Interviewer: What is the target?

Designer: A gamma-glutamylcyclotransferase from Paludibaculum, possibly one domain of the protein. The binder is a nanobody.

Interviewer: The target sequence is: MATFETEFLFVYGTLMSGVDNQWSLRLWRACGQPSEAKVPGRLYTLGGYPGMKDPLDGEAAWVHGQLAQLPDSPALLADLDAYEGDEFVRLRRTATLRDGRIVPVQVYMYQPEVDENQRIWSGRFTFAQ

The starting nanobody is: QVQLVESGGGLVQAGGSLKVSCAASGRTISLSALAWFRQAPGKEREFVSGIRSSGYAKYADSVKGRFTISRDNTKNTVSLQMDSLKPEDTAVYYCAAAKDGYGVLHLPDEYDYWGQGTQVTVSS

In silico complex, binder last:
């Protein structure tokens, strides 16, 4: 029986590498270099940060972001959960890397209802003033 | 730079209601997390309520069910409706704003801009 120990977090907003905040810095200090990836989903602006929803059944929609290889650190995940708050729930999904590999990931999925006029059709979040 | 100016403080009897407001100037704060903190004489400043740019709101346990935070991005304001006021709510109320619309709402270090405060006094 094999135990799969490698876990990834897919990040698509404020936790991406290069974002100037303490939780992103802490994540990437622990996880090494990011890998580019995409996960099926719909992306929405929440006024300065994004939230991700599942795609509709059969929809070809992607959210683009980065994979962080998680260390064996339950405290890190607990701190990230507290940072994300009740707006998000960390759930398991599947990401596709640039080279086509498919890996299981954890993703912070936005829970409240969204307005479709908030949709980011590119699936890529960029910070705005 | 962002300037925050609180208004609406005053004297009110216990059980009464009061609304404090905070107007921001200099730049729009529609993409900012906003909060109210308060400080009573001789006490540490404490979190009252905060709101992310998404509208997600958080409240200190001592004010849940009595206070309501709201933001009006067209007027560039954040407000705190305070109902069922108690003498223990007597404090200077400070408005705070972050550069970003997210973060841990109850931590004062998350906020980059602070107002001068408005006095709320609740008489028994």
């Amino acid at each position: 029986m094999a135990t799969f120990e490698t876990e990834f977090l897919f990040v698509y907003g404020t936790l991406m590498s290069g974002v100037d905040n303490q939780w992103s810095l802490r994540l990437w200090r622990a996880c090494g270099q990011p890998s580019e990836a995409k996960v099926p989903g719909r992306l929405y602006t929440l006024g300065g940060y994004p939230g991700m929803k599942d795609p509709l059944d059969g929809e070809a929609a992607w959210v683009h972001g980065q994979l962080a290889q998680l260390p064996d650190s339950p405290a890190l995940l607990a701190d990230l959960d507290a940072y994300e708050g009740d707006e998000f729930v960390r759930l398991r999904r599947t990401a596709t890397l640039r080279d086509g590999r498919i890996v299981p990931v954890q993703v912070y999925m936005y829970q409240p209802e969204v307005d479709e006029n908030q949709r980011i059709w590119s699936g890529r979040f960029t910070f705005a003033q | 730079q962002v300037q925050l100016v609180e208004s609406g403080g005053g004297l009110v009897q216990a059980g009464g209601s009061l609304k404090v407001s905070c107007a921001a100037s200099g730049r729009t704060i529609s993409l900012s997390a906003l909060a109210w903190f308060r400080q009573a004489p001789g006490k540490e400043r404490e979190f009252v309520s905060g709101i992310r740019s998404s509208g997600y709101a958080k409240y200190a346990d001592s004010v849940k069910g009595r206070f309501t935070i709201s933001r009006d991005n067209t007027k560039n304001t954040v407000s705190l409706q305070m109902d069922s006021l108690k003498p223990e709510d007597t404090a200077v109320y400070y408005c705070a704003a972050a550069k970003d619309g997210y973060g841990v709402l109850h931590l004062p270090d998350e906020y980059d801009y602070w107002g001068q405060g408005t006095q709320v006094t609740v008489s028994s």

Where is the site?

Designer: It includes the target's loop from Leu46 to Tyr49, helical residues Gln22, Trp23, Tyr83 and Glu84, and an acidic loop carrying Asp86 and Glu87. Numbering is sequential along each chain, not by antibody convention. All structures and binding effects here come from computation, not measurement. Each mutant is built on, and compared with, the best design so far, called the reference.

Interviewer: What do Thr28 to Ser in the binder's CDR1 and Val104 to Ala in CDR3 do?

Designer: The mutant scores above the start and becomes the reference. Neither side chain at 28 holds a steady contact. Val104 rests against the target's Tyr83, while alanine only grazes Ala82 and Tyr83. The contacts don't explain the gain.

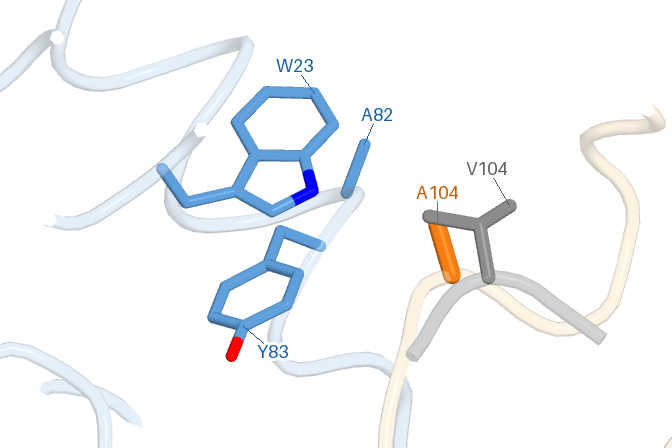
Val104 to Ala near the target's Trp23, Ala82 and Tyr83, with the old side chain gray, the new one orange and target residues blue. These views use one predicted model apiece and draw its polar contacts as dashes; the text follows the consensus of the predictions, so the two can differ.

Interviewer: And Tyr56 to Asp in CDR2, with Gly101 to Ser in CDR3?

Designer: The calculation strongly disfavors them, and finds no reliable binding pose. In the reference, Tyr56 lies against the target's Asp86 and Glu87, and Gly101 brushes Gly47 and Tyr49. Aspartate may be repelled by those acids, or serine may be crowded.

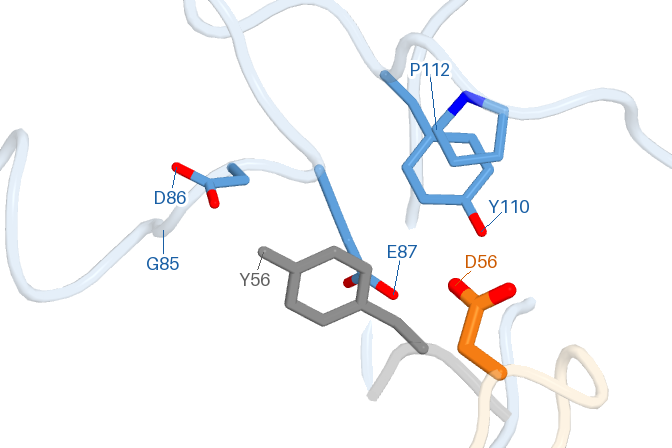
Tyr56 to Asp beside the target's Asp86 and Glu87.

Interviewer: What about Ser54 to Thr and Tyr56 to Glu, both in CDR2?

Designer: They come out far behind in the prediction, with no convincing pose. Ser54 normally hydrogen-bonds to the target's Tyr49 and Glu87 and pairs backbones with Leu46. Threonine's extra methyl might disturb that fit, while glutamate puts negative charge by the acidic loop.

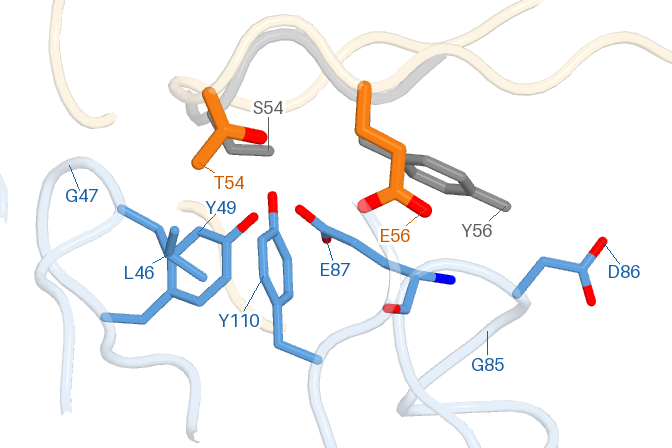
Ser54 to Thr and Tyr56 to Glu, laid onto the reference pose near the target's Leu46, Tyr49, Asp86 and Glu87.

Interviewer: How do Arg52 to Lys in CDR2 and His106 to Leu in CDR3 fare?

Designer: This mutant scores far below the reference, and its placement is uncertain. Arg52 leans on the target's Tyr49, forms a salt bridge with Glu87 and hydrogen-bonds to the backbones of Tyr83 and Glu84. Lysine keeps the charge but lacks arginine's flat, branched tip. Since His106 has no lasting contact, losing arginine is the likelier cause.

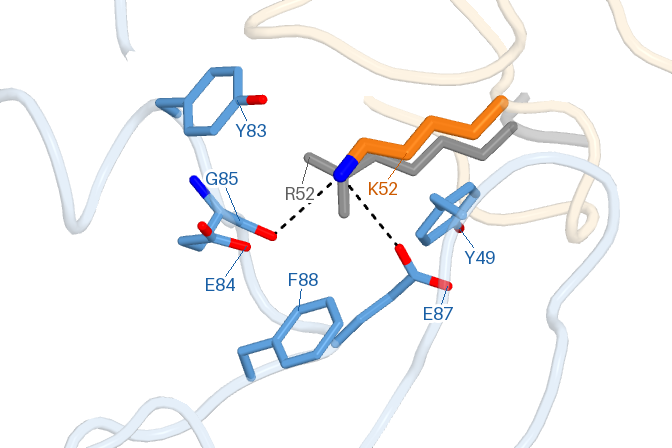
Arg52 to Lys among the target's Tyr49, Tyr83, Glu84 and Glu87.

Interviewer: Take Ser32 to Asn in CDR1 and Glu110 to Asp in CDR3.

Designer: The modelled interaction gets weaker. Position 32 makes no steady contact either way. Glu110 hydrogen-bonds to the target's Gln22 and Trp23, whereas aspartate keeps only Gln22, probably because it is shorter. A salt bridge appears between the binder's Lys99 and the target's Asp20, but evidently doesn't compensate.

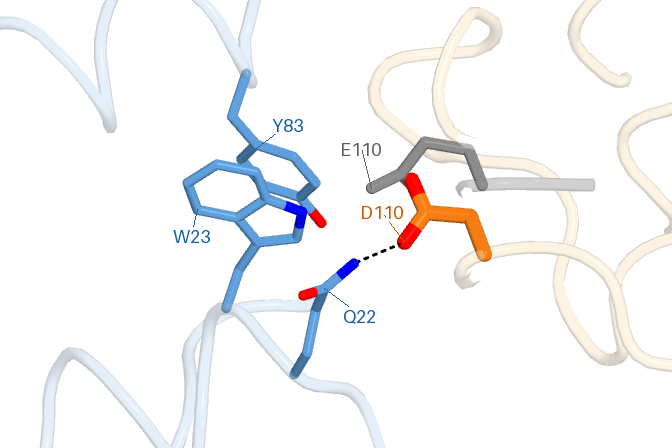
Glu110 to Asp near the target's Gln22 and Trp23.

Interviewer: What happens with Asp100 to Asn alone, in CDR3?

Designer: It is favored by the calculation and carried forward. Neither residue holds a steady contact, so direct bonding doesn't account for it. Shedding a negative charge near an acidic surface may help.

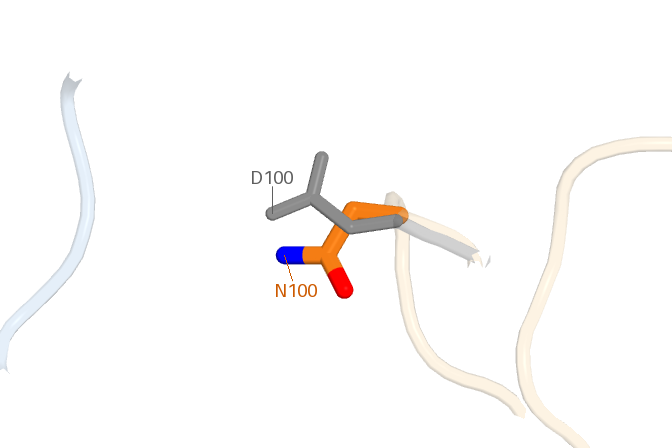
Asp100 to Asn, with no target residue close enough to draw.

Interviewer: And Tyr56 to Trp together with Tyr102 to Gln in CDR3?

Designer: The pair comes out ahead in the prediction, and both stay. Tryptophan covers the target's Gly85 and Glu87 and keeps a hydrogen bond to Asp86, though tyrosine's bond to that residue's backbone goes. Tyr102 nestles among the target's Thr14, Asn21, Tyr49, Tyr83 and Phe127. Glutamine gives up Asn21 and Phe127 but adds hydrogen bonds to Thr14, Tyr83 and Glu84. Its amide, both donor and acceptor, seems suited to these polar groups, although the credit can't be divided between the mutations.

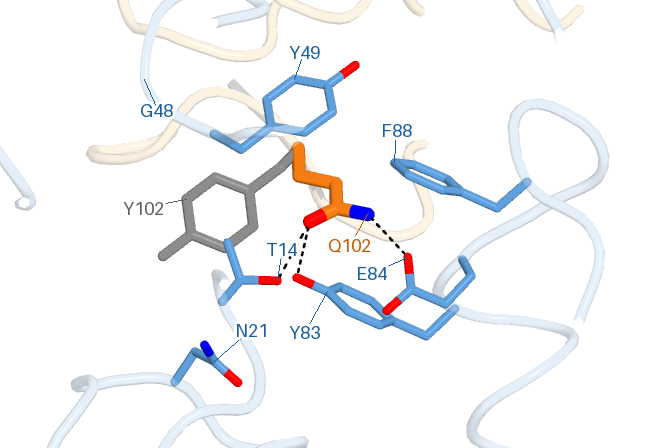
Tyr102 to Gln among the target's Thr14, Tyr49, Tyr83 and Glu84.

Interviewer: What does Arg52 to Ser do?

Designer: The modelled interaction gets much weaker. Serine hydrogen-bonds to the target's Tyr49 and Glu87, but the salt bridge and the bonds to the Tyr83 and Glu84 backbones vanish. The binder's Gln102 also loses its bond to Tyr83, and Leu107 slips off the target's Trp23. Together with the lysine result, this suggests that arginine's shape matters as well as its charge.

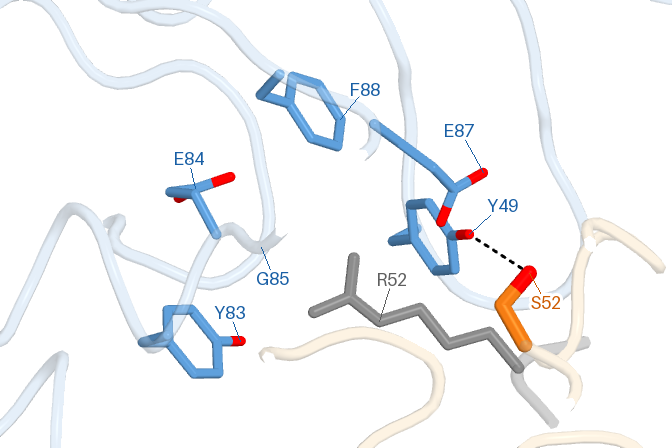
Arg52 to Ser near the target's Tyr49, Tyr83, Glu84 and Glu87.

Interviewer: And Ser54 to Phe?

Designer: It scores far below the reference. The ring meets the target's Leu46 and Gln118, but serine's hydrogen bonds to Tyr49 and Glu87 disappear, as does the backbone pairing with Leu46. The binder's Ser53 also stops resting on Gly47. Bulk here seems to displace the loop.

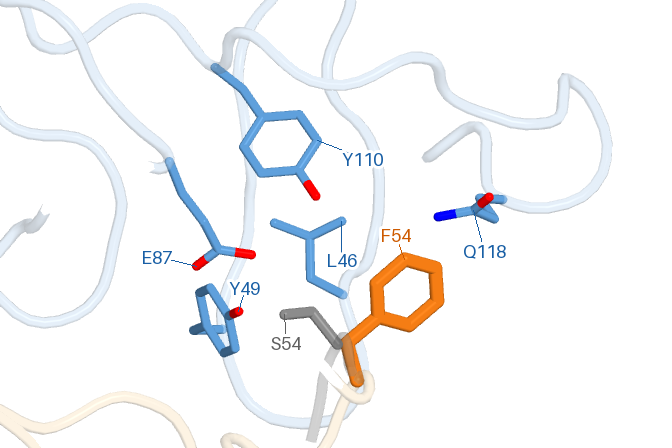
Ser54 to Phe near the target's Leu46, Tyr49, Glu87 and Gln118.

Interviewer: How about Trp56 to His with Asn100 to Lys?

Designer: The calculation heavily disfavors that combination. Histidine still touches the target's Glu87, but loses Gly85 and the hydrogen bond to Asp86. Lysine, like asparagine, only skims Asp20 and Asn21, now brushing Val19 and Phe127 too. The smaller ring may cover the acidic loop too poorly, though lysine could share the blame.

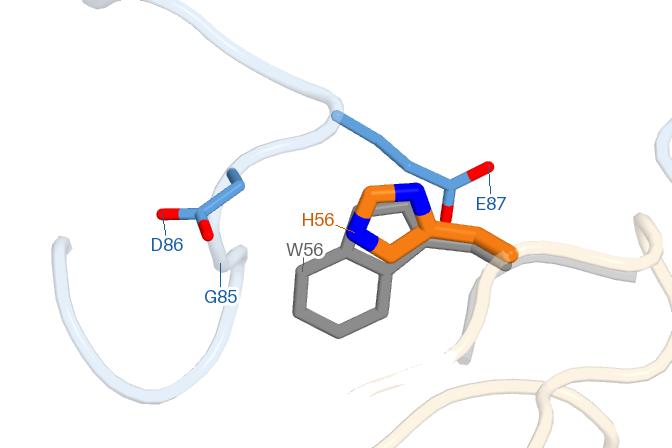
Trp56 to His beside the target's Gly85, Asp86 and Glu87.

Interviewer: What of Ser30 to Gly in CDR1 and Asn100 to Ser?

Designer: They score about level with the reference, which stays. Faint contacts fade, from Ser30 to the target's Gly47 and from Asn100 to Asp20 and Asn21, and the binder's Gln102 stops packing against Thr14. These appear to matter little.

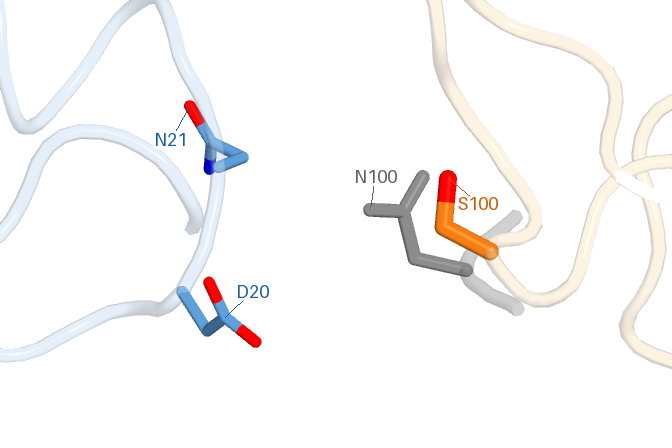
Asn100 to Ser near the target's Asp20 and Asn21.

Interviewer: And Gly101 to Tyr with Glu110 to Ile?

Designer: The mutant falls far behind in the prediction and has no dependable pose. Tyrosine may not fit where glycine passes the target's Gly47 and Tyr49, and isoleucine's side chain cannot make glutamate's hydrogen bonds to Gln22 and Trp23. Either could be responsible.

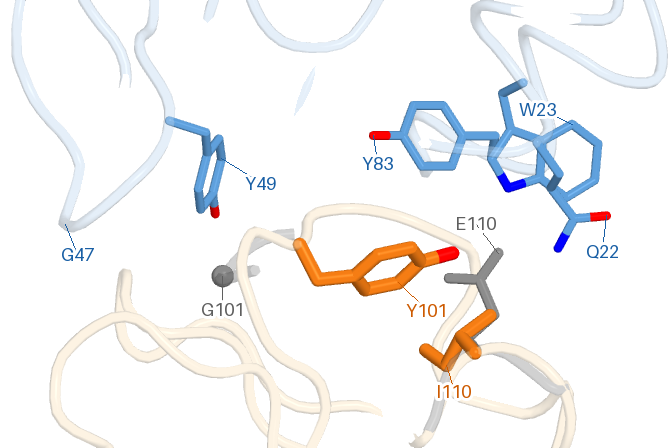
Gly101 to Tyr and Glu110 to Ile, laid onto the reference pose near the target's Gln22, Trp23, Gly47 and Tyr49.

Interviewer: What about Ser30 to Ile and Leu31 to Tyr, both in CDR1?

Designer: The modelled interaction gets stronger, making this the new reference. Isoleucine, like serine, only grazes the target's Gly47. Tyr31 keeps leucine's packing on Gly47 and Gly48 and also reaches Ala128. Glycines leave backbone exposed, which plausibly suits a flat ring, though tyrosine's effect isn't isolated. The binder's Ser53 switches a hydrogen bond from the Gly47 backbone to Gly48, and Asn100 gains one to the target's Tyr83.

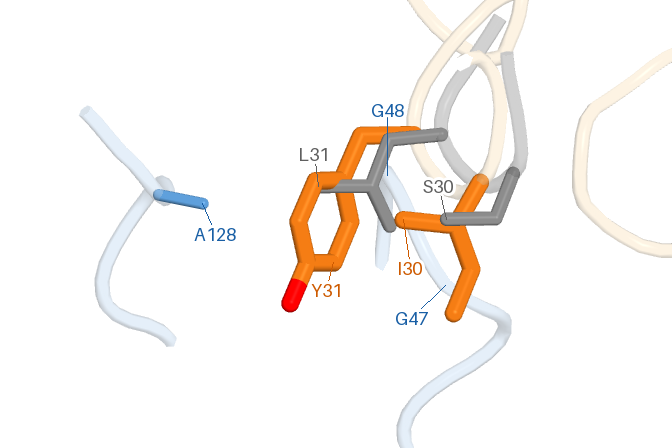
Leu31 to Tyr and Ser30 to Ile near the target's Gly47, Gly48 and Ala128.

Interviewer: How do Ser53 to Asn in CDR2 and Asn100 to Asp fare?

Designer: They score well below the reference, a large drop. Asn53 bonds to the target's Gly47 backbone in place of Leu46 and Gly48, and Asp100 restores the charge while losing the bond to Tyr83. The binder's Tyr31 leaves Gly48 and Ala128, and Ser54 loses its backbone pairing. The larger residue at 53 may shift the loops, but both mutations could contribute.

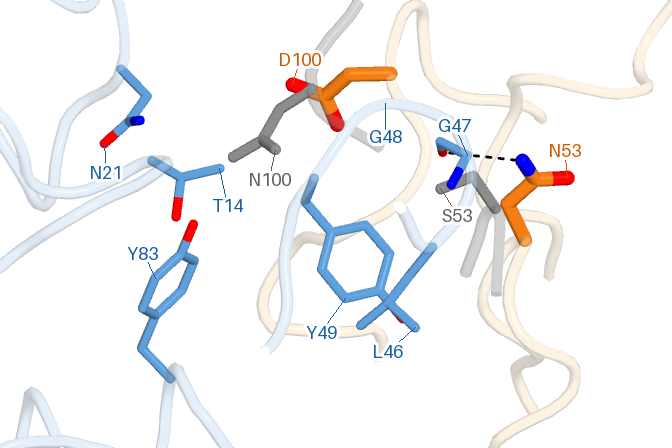
Ser53 to Asn and Asn100 to Asp near the target's Leu46, Gly47, Gly48 and Tyr83.

Interviewer: And Tyr31 to Val with Trp56 to Lys?

Designer: The pair is sharply disfavored by the calculation, with no trustworthy pose. Both rings go, one from the target's Gly47, Gly48 and Ala128, the other from Asp86 and Glu87. Short valine and slender lysine probably cannot cover the same surface.

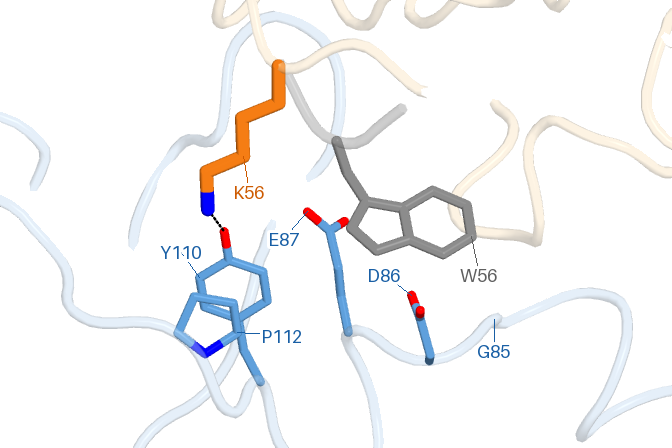
Trp56 to Lys beside the target's Asp86 and Glu87.

Interviewer: What does Gly101 to Gln do by itself?

Designer: It comes out far behind in the prediction. Glycine sits lightly by the target's Gly48 and Tyr49, while glutamine presses against Asn21. The binder's Asn100 and Gln102 both lose their bonds to Tyr83, and Gln102 its bond to Thr14. The loop seems to need glycine's smallness or flexibility, consistent with the serine and tyrosine mutants.

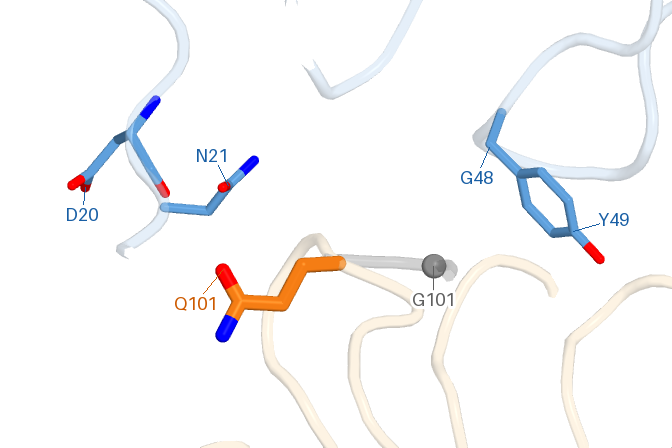
Gly101 to Gln near the target's Asn21, Gly48 and Tyr49.

Interviewer: And Tyr31 to Glu with Trp56 to Lys?

Designer: The modelled interaction gets far weaker. Glutamate retains the target's Gly47 and Gly48 but not Ala128. Lysine lies against Glu87 and forms a salt bridge with Asp86 in place of tryptophan's hydrogen bond. That charge pairing apparently cannot offset replacing both rings.

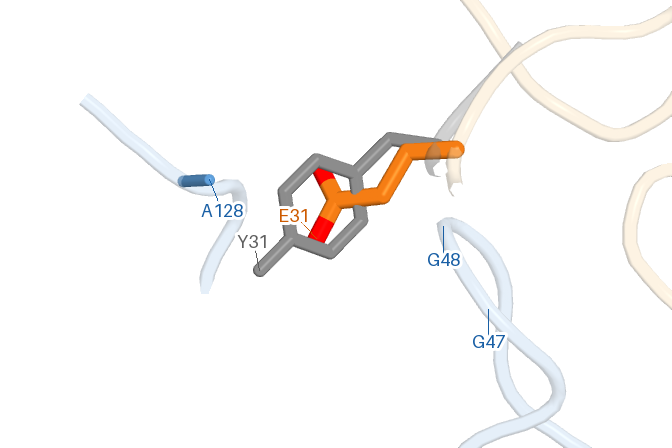
Tyr31 to Glu near the target's Gly47, Gly48 and Ala128.

Interviewer: What about Arg27 to Gln in CDR1 with Ser54 to Asn?

Designer: The mutant scores far below the reference. Position 27 has no steady contact before or after. Asn54 keeps the hydrogen bonds to the target's Tyr49 and Glu87 and adds Tyr110, but the backbone pairing with Leu46 breaks. The binder's Ser53 trades its bonds to the Leu46 and Gly48 backbones for one to Gly47. As with threonine and phenylalanine, extra size at 54 is the likely problem.

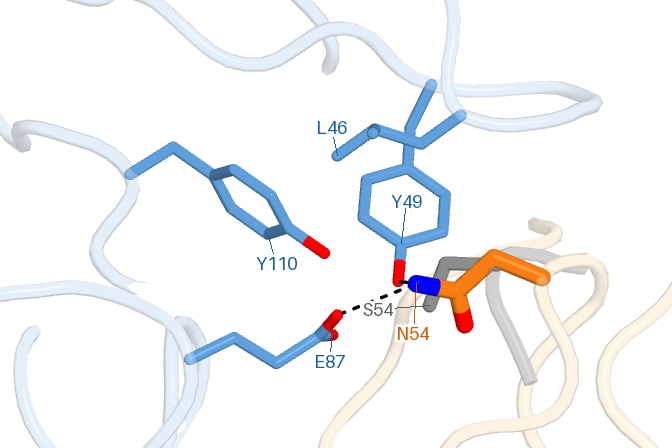
Ser54 to Asn among the target's Leu46, Tyr49, Glu87 and Tyr110.

Interviewer: Which design is best overall?

Designer: The one carrying Ser28, Ile30, Tyr31, Trp56, Asn100, Gln102 and Ala104. It comes out far ahead of the start in the prediction, with a confidently modelled interface.

Its sequence is: QVQLVESGGGLVQAGGSLKVSCAASGRSIIYSALAWFRQAPGKEREFVSGIRSSGWAKYADSVKGRFTISRDNTKNTVSLQMDSLKPEDTAVYYCAAAKNGQGALHLPDEYDYWGQGTQVTVSS

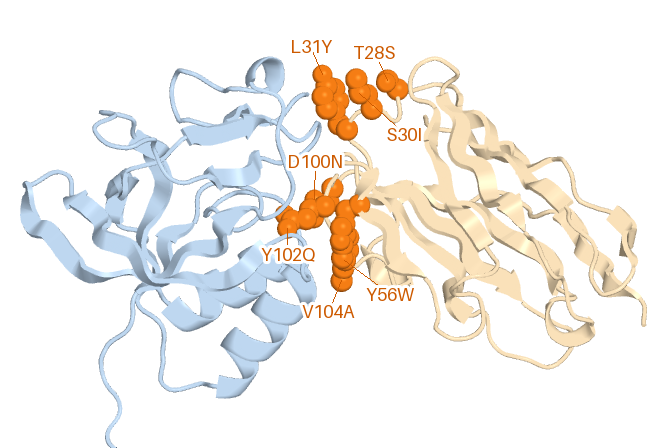
The final complex, with the target pale blue, the binder pale orange and side chains that differ from the start as orange spheres.

Interviewer: So what does this target want from a binder?

Designer: The predictions favor a CDR2 with Arg52 bridging to the target's Glu87 and bonding to nearby backbone, and small serines at 53 and 54 fitted along Leu46 to Tyr49. They favor large aromatics on either side: Tyr31 over the target's glycines and Trp56 on its acidic loop. In CDR3 they favor a neutral polar residue at 100, glycine at 101, a hydrogen-bonding Gln102, Ala104 against the target's Tyr83, and Leu107 and the long Glu110 at its Trp23.

They argue against replacing Arg52, enlarging 53, 54 or 101, shortening 110, and putting charged residues at 31, 56 or 100, although much of that evidence comes from paired mutations.